# Design review: a minibinder for a STAS/SEC14 domain-containing protein

The target was a STAS/SEC14 domain-containing protein from Flavobacteriaceae.

Target sequence: MPNKIEHTVYPEYIEITMYGTILPSVEKAEALQRWSKILDLCKKENRKKVLAVSHFEGVYQIDTSFNLVENAGKLGWDHSYKLALVVEDKERFLRLMFIETAMIQYGYEMKLFDKKRAAIKWLLE

Starting binder sequence: DIERELSDLIREAKKAIIEMFDNGPDEDEIDVFIDLFEEIRQLFRDSSRRSDRVQRFFRLFENLFRRLLRRQ

Structure prediction before any mutation:
């Protein structure tokens, strides 16, 4: 599955859909690059409410995910952003609960969902 | 002792996970958490020379705990 980011702009939020396969040898750099691109799209389209739908194959090591959270501010992800992350895969969902907790502890507004409809409802509250 | 504190947190996390599922976690769910806990132990070992990072790690793990308990 080639890496791909698609986006659709709605009046109140931006929807970003992500595809790809996680490659262990480069996963930290790849994760930083992907979220930097996502943030660039959010800035270009002037949207701070973000619906991210993840269709990745594989899982990040937990240190990769923690590194991304530690560097979120350096990427330009400030506290004005609201992120709904949709992950339908059970294994990735359970592992990403740690990342949701970490983001909240760093003061970011983020929530994890297994269904897109619930994520949109939360995002627009 | 940081290693003892980590072992205590993992023990409490295992108990909370068992209680979070109505009939306990299934075999696939157990495997996910075993892998996650081992990755966490390795992250602790890799970070042992930086006590501020270890403390943030313990707080993150503790908060995951509370969230799992509340998802019932």
């Amino acid at each position: 599955m080639p890496n791909k980011i698609e986006h659709t702009v709605y009046p109140e939020y931006i929807e970003i859909t992500m595809y790809g396969t996680i490659l262990p040898s480069v996963e930290k750099a790849e994760a930083l690059q992907r979220w930097s691109k996502i943030l660039d799209l959010c800035k270009k389209e002037n949207r701070k409410k973000v619906l991210a739908v993840s269709h990745f194959e594989g899982v990040y090591q937990i240190d990769t995910s923690f590194n991304l959270v530690e560097n979120a501010g350096k990427l330009g992800w400030d506290h004005s952003y609201k992120l709904a992350l949709v992950v339908e895969d059970k294994e990735r969902f359970l592992r990403l609960m740690f990342i949701e907790t970490a983001m909240i502890q760093y003061g970011y507004e983020m929530k994890l969902f297994d269904k897109k409809r619930a994520a949109i409802k939360w995002l627009l509250e | 002792d940081i290693e003892r504190e980590l072992s205590d947190l993992i023990r409490e996390a295992k108990k909370a996970i068992i209680e979070m599922f109505d009939n306990g976690p299934d075999e696939d769910e157990i495997d996910v958490f075993i892998d996650l806990f081992e990755e966490i132990r390795q992250l602790f070992r890799d970070s042992s020379r930086r006590s501020d990072r270890v403390q943030r790690f313990f707080r993150l793990f503790e908060n995951l705990f509370r969230r799992l308990l509340r998802r019932q």

All structures and binding outcomes here were computed predictions, not measurements.

## 1. Positions 11, 53 and 56

Glutamine in place of the binder's Arg11, aspartate in place of Arg53 and lysine in place of Arg56 were predicted to be unfavorable for binding. Neither this variant nor the starting design could be placed reliably on the target, so contacts offered no explanation.

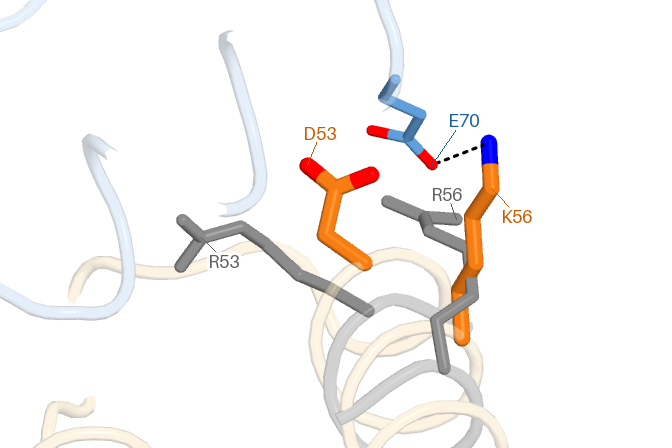
Aspartate for Arg53 and lysine for Arg56 near target Glu70, with the old binder overlaid on the new pose (old side chains gray, new orange, target blue). Here and below, any dashes link polar atoms that lie close in one sampled model; the text goes by what most predictions agree on, which may be fewer bonds.

## 2. Positions 22, 29 and 56

With arginine in place of Asp22, phenylalanine in place of Glu29 and lysine in place of Arg56, the binder was expected to associate less readily than the starting design. Its position remained too uncertain to interpret.

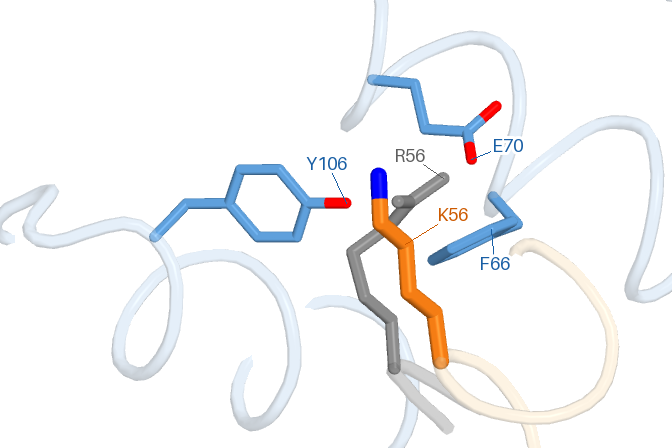
Lysine for Arg56, with target Phe66, Glu70 and Tyr106.

## 3. Positions 35 and 68

The variant with proline in place of Asp35 and phenylalanine in place of Leu68 showed poorer predicted binding. Proline may have disrupted the binder's helix 2, but there was no dependable pose to examine.

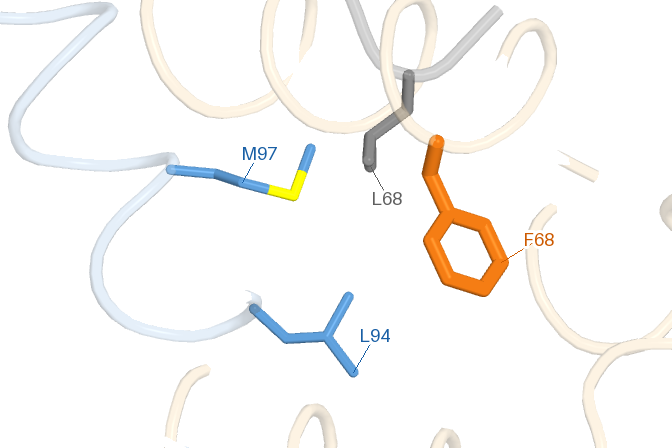
Phenylalanine for Leu68, with target Leu94 and Met97.

## 4. Positions 39, 53 and 64

Valine in place of Glu39, isoleucine in place of Arg53 and tryptophan in place of Leu64 had an unfavorable computed effect. No clear interface emerged to explain it, and the starting design remained the running best.

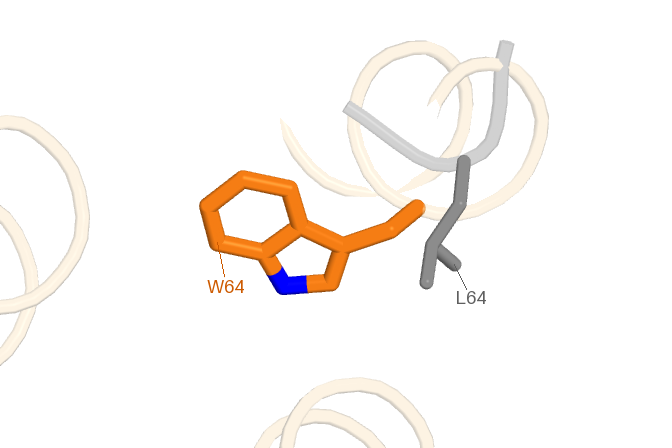
Tryptophan for Leu64, with the old binder overlaid on the new pose.

## 5. Positions 57 and 60

With methionine in place of Phe57 and isoleucine in place of Leu60, the binder was predicted to associate more readily and became the running best.

A well-defined pose appeared. From helix 3, Met57 lay against target Ile62, Phe66 and Phe98, while Ile60 met target Phe66, Phe98, Thr101 and Ala102. Flexible methionine and β-branched isoleucine plausibly fitted this largely hydrophobic patch better, though their contributions could not be separated.

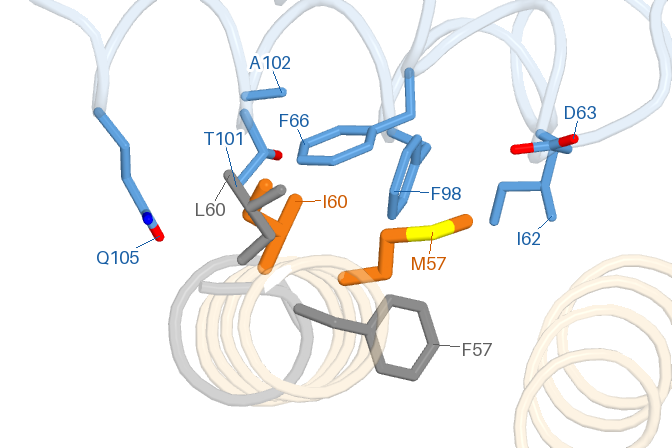
Methionine for Phe57 and isoleucine for Leu60, with target Ile62, Phe66, Phe98, Thr101 and Ala102.

## 6. Positions 39 and 61

Aspartate in place of Glu39 and tyrosine in place of Phe61 gave poorer predicted binding, and the pose became uncertain. Glu39, on helix 2, had rested against target Ile62, hydrogen-bonded to its backbone and formed a salt bridge with target Arg95. Phe61 had only grazed target Phe98. Aspartate kept the charge but may have lacked the reach, although tyrosine could also have contributed.

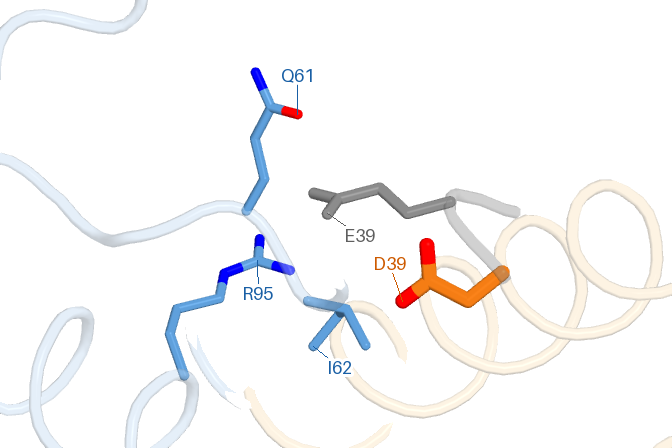
Aspartate for Glu39, with target Gln61, Ile62 and Arg95.

## 7. Positions 56, 60 and 68

Lysine in place of Arg56, leucine in place of Ile60 and valine in place of Leu68 were modelled as unfavorable for binding. On helix 3, position 56 traded a salt bridge with target Glu70 for marginal contact with target Phe66. The shorter Val68 scarcely reached target Met97, where leucine had packed. Leu60 kept isoleucine's partners and added target Gln105. Any of these changes could have contributed.

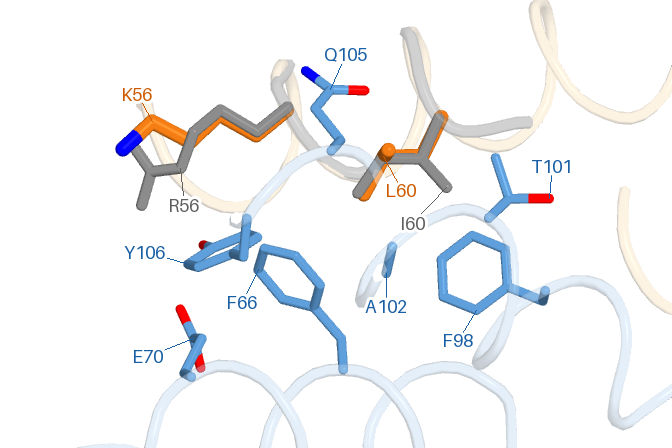
Leucine for Ile60 and lysine for Arg56, with target Phe66, Glu70, Phe98 and Gln105.

## 8. Positions 25 and 53

With phenylalanine in place of Pro25 and aspartate in place of Arg53, the binder was predicted to associate far more readily, and both changes were carried forward.

The contacts did not readily explain the gain. Loop position 25 made no lasting target contact before or after. Position 53 stayed against target Phe66 but lost salt bridges to target Asp63 and Glu70, placing a negative charge near the latter.

Elsewhere, binder Asp28 gained a salt bridge with target Lys90, and binder Arg49 gained one with target Asp63 while nearing the target's like-charged Lys28. Binder Phe33, Arg56 and Met57 lost their interactions with target Leu94, Glu70 and Ile62, respectively. The interface may have settled into a better overall arrangement.

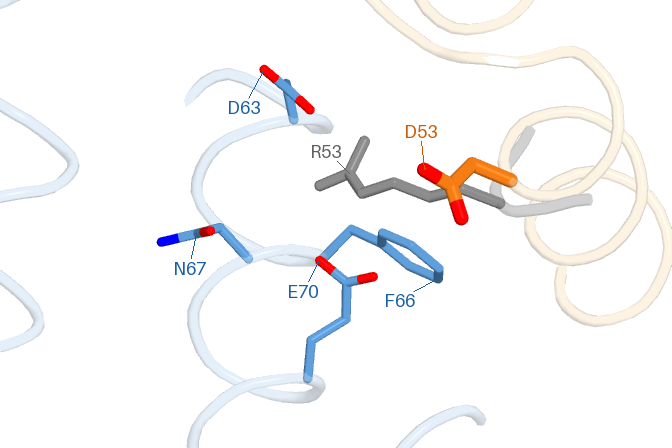
Aspartate for Arg53, with target Asp63, Phe66, Asn67 and Glu70.

## 9. Positions 29 and 32

Phenylalanine in place of Glu29 and threonine in place of Val32 showed poorer computed binding. Both helix 2 positions still touched target Leu94, and position 32 also kept target Arg95. The unchanged partners left the cause unclear, though threonine's hydroxyl may have suited a nonpolar contact poorly.

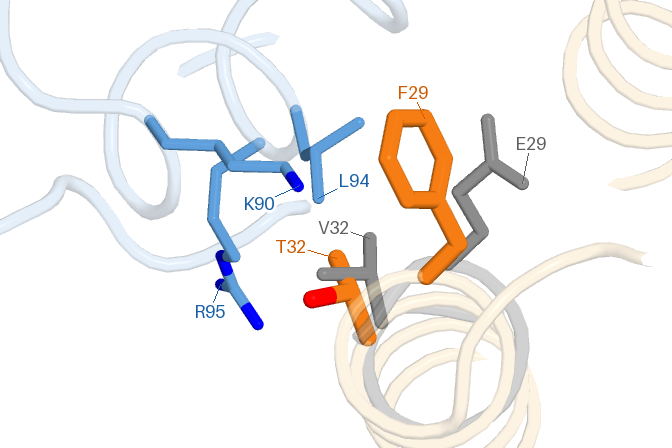
Threonine for Val32 and phenylalanine for Glu29, with target Lys90, Leu94 and Arg95.

## 10. Positions 29, 61 and 65

Phenylalanine in place of Glu29, leucine in place of Phe61 and isoleucine in place of Phe65 were predicted to be roughly neutral and were not kept. Position 29 still met target Leu94, position 61 still brushed target Phe98, and position 65 had no steady partner. This hinted that threonine had been the liability in variant 9.

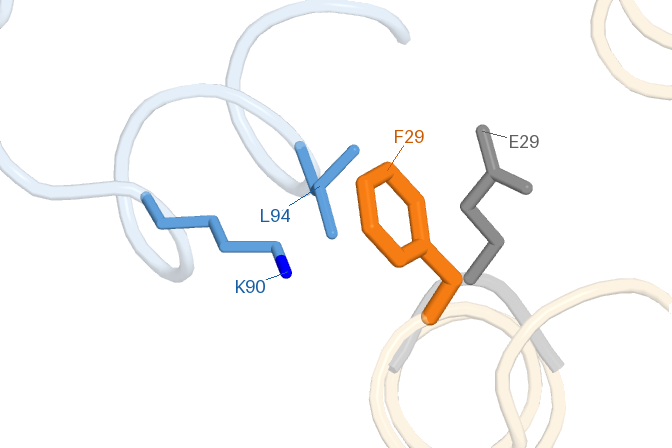
Phenylalanine for Glu29, with target Lys90 and Leu94.

## 11. Positions 29 and 36

With glutamine in place of Glu29 and phenylalanine in place of Leu36, the binder was expected to associate less readily than the running best. Gln29 kept target Leu94, while Phe36, also on helix 2, kept target Ile62 and Phe98 and added Arg95. Binder Asp35 and Arg67 gained contacts, but binder Asp28 lost target Lys90 and binder Met57 lost target Phe98. The larger ring may have displaced neighboring packing.

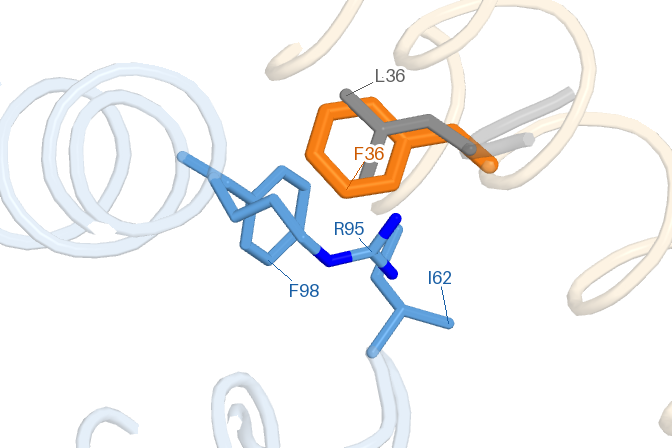
Phenylalanine for Leu36, with target Ile62, Arg95 and Phe98.

## 12. Positions 49 and 60

Lysine in place of Arg49 and leucine in place of Ile60 gave poorer modelled binding. In the loop, Lys49 kept the salt bridge to target Asp63 but lost target Glu70 and Phe66, suggesting that arginine's broad guanidinium group spanned this site better. Leu60 exchanged target Thr101 for Gln105, and binder Leu64 replaced Met57 against target Phe98. Neither change was tested alone.

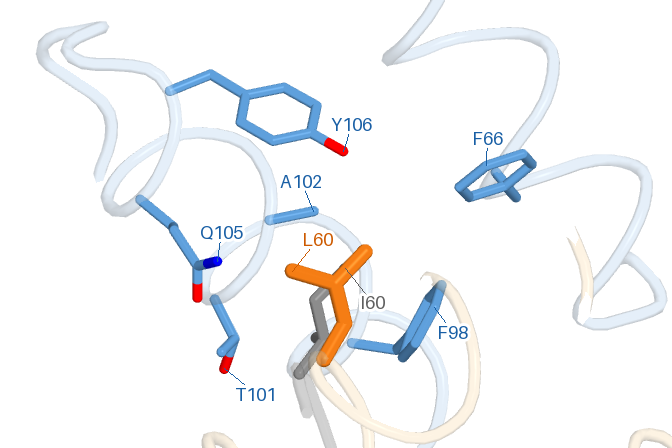
Leucine for Ile60, with target Phe66, Phe98, Thr101 and Gln105.

## 13. Positions 57 and 60

Phenylalanine in place of Met57 and leucine in place of Ile60 were predicted to be strongly unfavorable. Phe57 kept target Phe66 but lost Phe98, and binder Arg49 and Asp53 came away from target Phe66. New contacts from Leu60 to target Gln105 and binder Leu64 to target Phe98 apparently did not compensate. This reversal of variant 5 supported methionine and isoleucine as a pair.

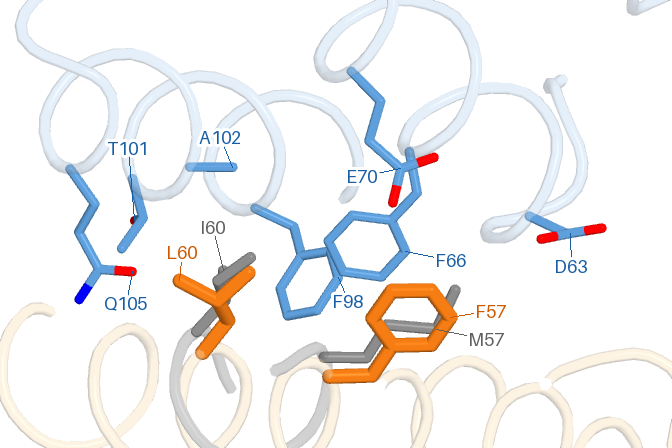
Leucine for Ile60 and phenylalanine for Met57, with target Phe66, Phe98, Thr101 and Gln105.

## 14. Positions 29, 36 and 39

With alanine in place of both Glu29 and Leu36, and tryptophan in place of Glu39, the binder was predicted to associate far less readily. No reliable pose remained. The alanines probably removed packing against target Leu94, Ile62 and Phe98, while tryptophan could not supply the salt bridge to target Arg95.

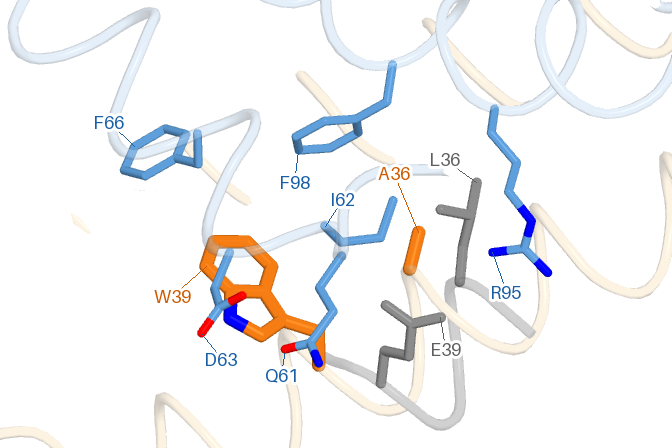
Tryptophan for Glu39 and alanine for Leu36, with target Ile62, Arg95 and Phe98.

## 15. Positions 39 and 59

Glutamine in place of Glu39 and histidine in place of Arg59 showed far poorer predicted binding, again without a trustworthy pose. Arg59, on helix 3, had only skimmed target Gln105. Glutamine kept glutamate's length without its charge, so this and variant 6 suggested that position 39 needed both, though neither isolated it.

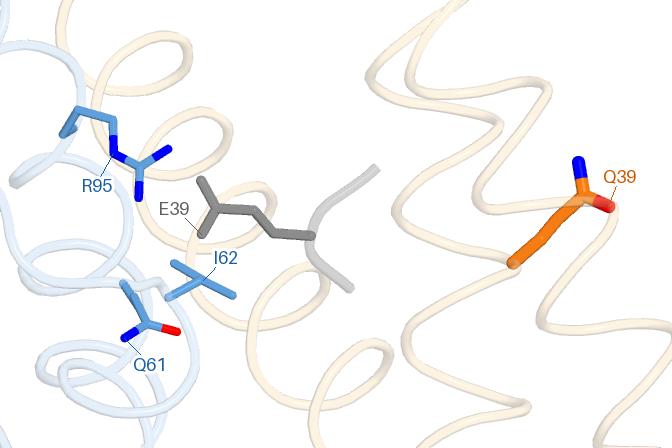
Glutamine for Glu39, overlaid on the earlier pose, with target Gln61, Ile62 and Arg95.

## 16. Positions 43 and 49

Arginine in place of Leu43 and asparagine in place of Arg49 had a strongly unfavorable computed effect. Position 43, on helix 2, stayed against target Asp63 and added a salt bridge to it. However, the short, neutral Asn49 gave up target Asp63, Glu70 and Phe66, and binder Asp28 lost target Lys90. Those losses plausibly outweighed the new bridge.

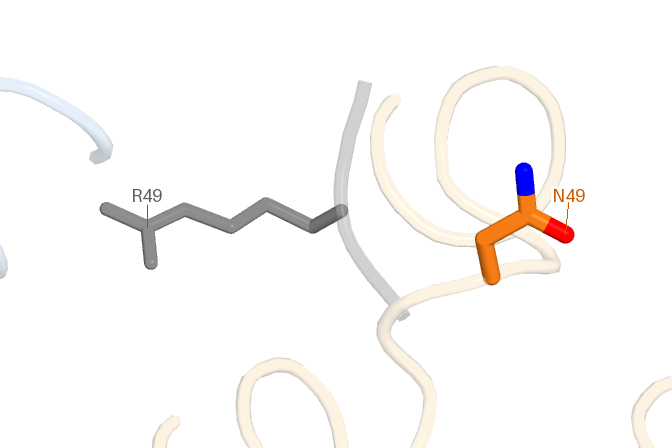
Asparagine for Arg49, with the old binder overlaid on the new pose.

## 17. Positions 1, 38 and 63

With serine in place of Asp1, asparagine in place of Glu38 and isoleucine in place of Asn63, the binder was predicted to associate more readily and became the running best.

Positions 1 and 38 had no persistent target contact. On helix 3, Ile63 gave up a hydrogen bond to target Gln105 but packed against both it and target Thr101. Binder Arg56 reached target Tyr106, binder Leu64 shifted from target Thr101 to Phe98, and binder Arg49 and Asp53 left target Lys28 and Phe66, respectively. Broader nonpolar packing may have helped, as may the reduced negative charge.

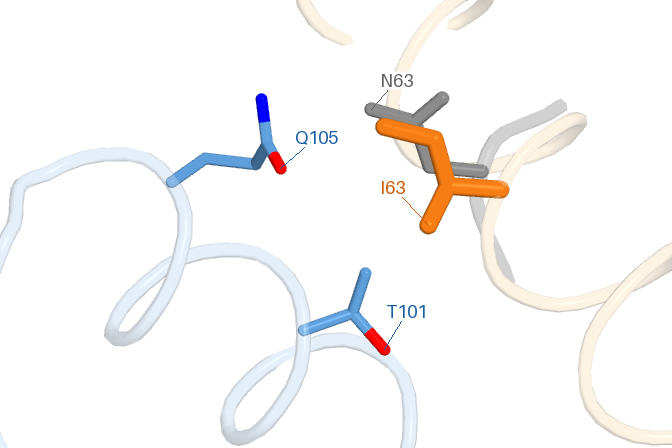
Isoleucine for Asn63, with target Thr101 and Gln105.

## The final design

Variant 17 was the best overall, with a confidently modelled interface and far better predicted binding than the start. It carried the new residues Ser1, Phe25, Asn38, Asp53, Met57, Ile60 and Ile63.

Final sequence: SIERELSDLIREAKKAIIEMFDNGFDEDEIDVFIDLFNEIRQLFRDSSRRSDDVQRMFRIFEILFRRLLRRQ

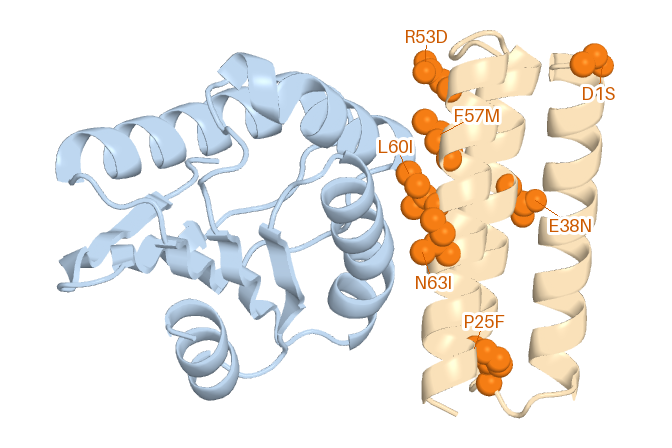
The final complex, with the target pale blue, the binder pale orange and side chains differing from the start as orange spheres.

## What this target wants from a binder

The predictions favored nonaromatic hydrophobic side chains over target Ile62, Phe66 and Phe98, supplied by binder Leu36, Ile40, Leu64 and especially the Met57 and Ile60 pair. Around them, binder Val32 covered target Leu94, binder Leu68 met target Met97, and binder Ile63 met target Thr101 and Gln105.

They also favored long, charged side chains at the edges: glutamate at binder position 39 for target Arg95 and the Ile62 backbone, and arginine at position 49 for target Asp63 and Glu70. Binder Arg67 added a salt bridge to target Glu100. Binder Asp53 was favored alongside Phe25, despite lying near target Glu70.

The predictions argued against replacing binder Glu39 or Arg49, restoring Phe57 or Leu60, making position 32 polar, resizing Leu36 or shortening Leu68. Because every variant combined changes, these preferences for individual positions remained inferences.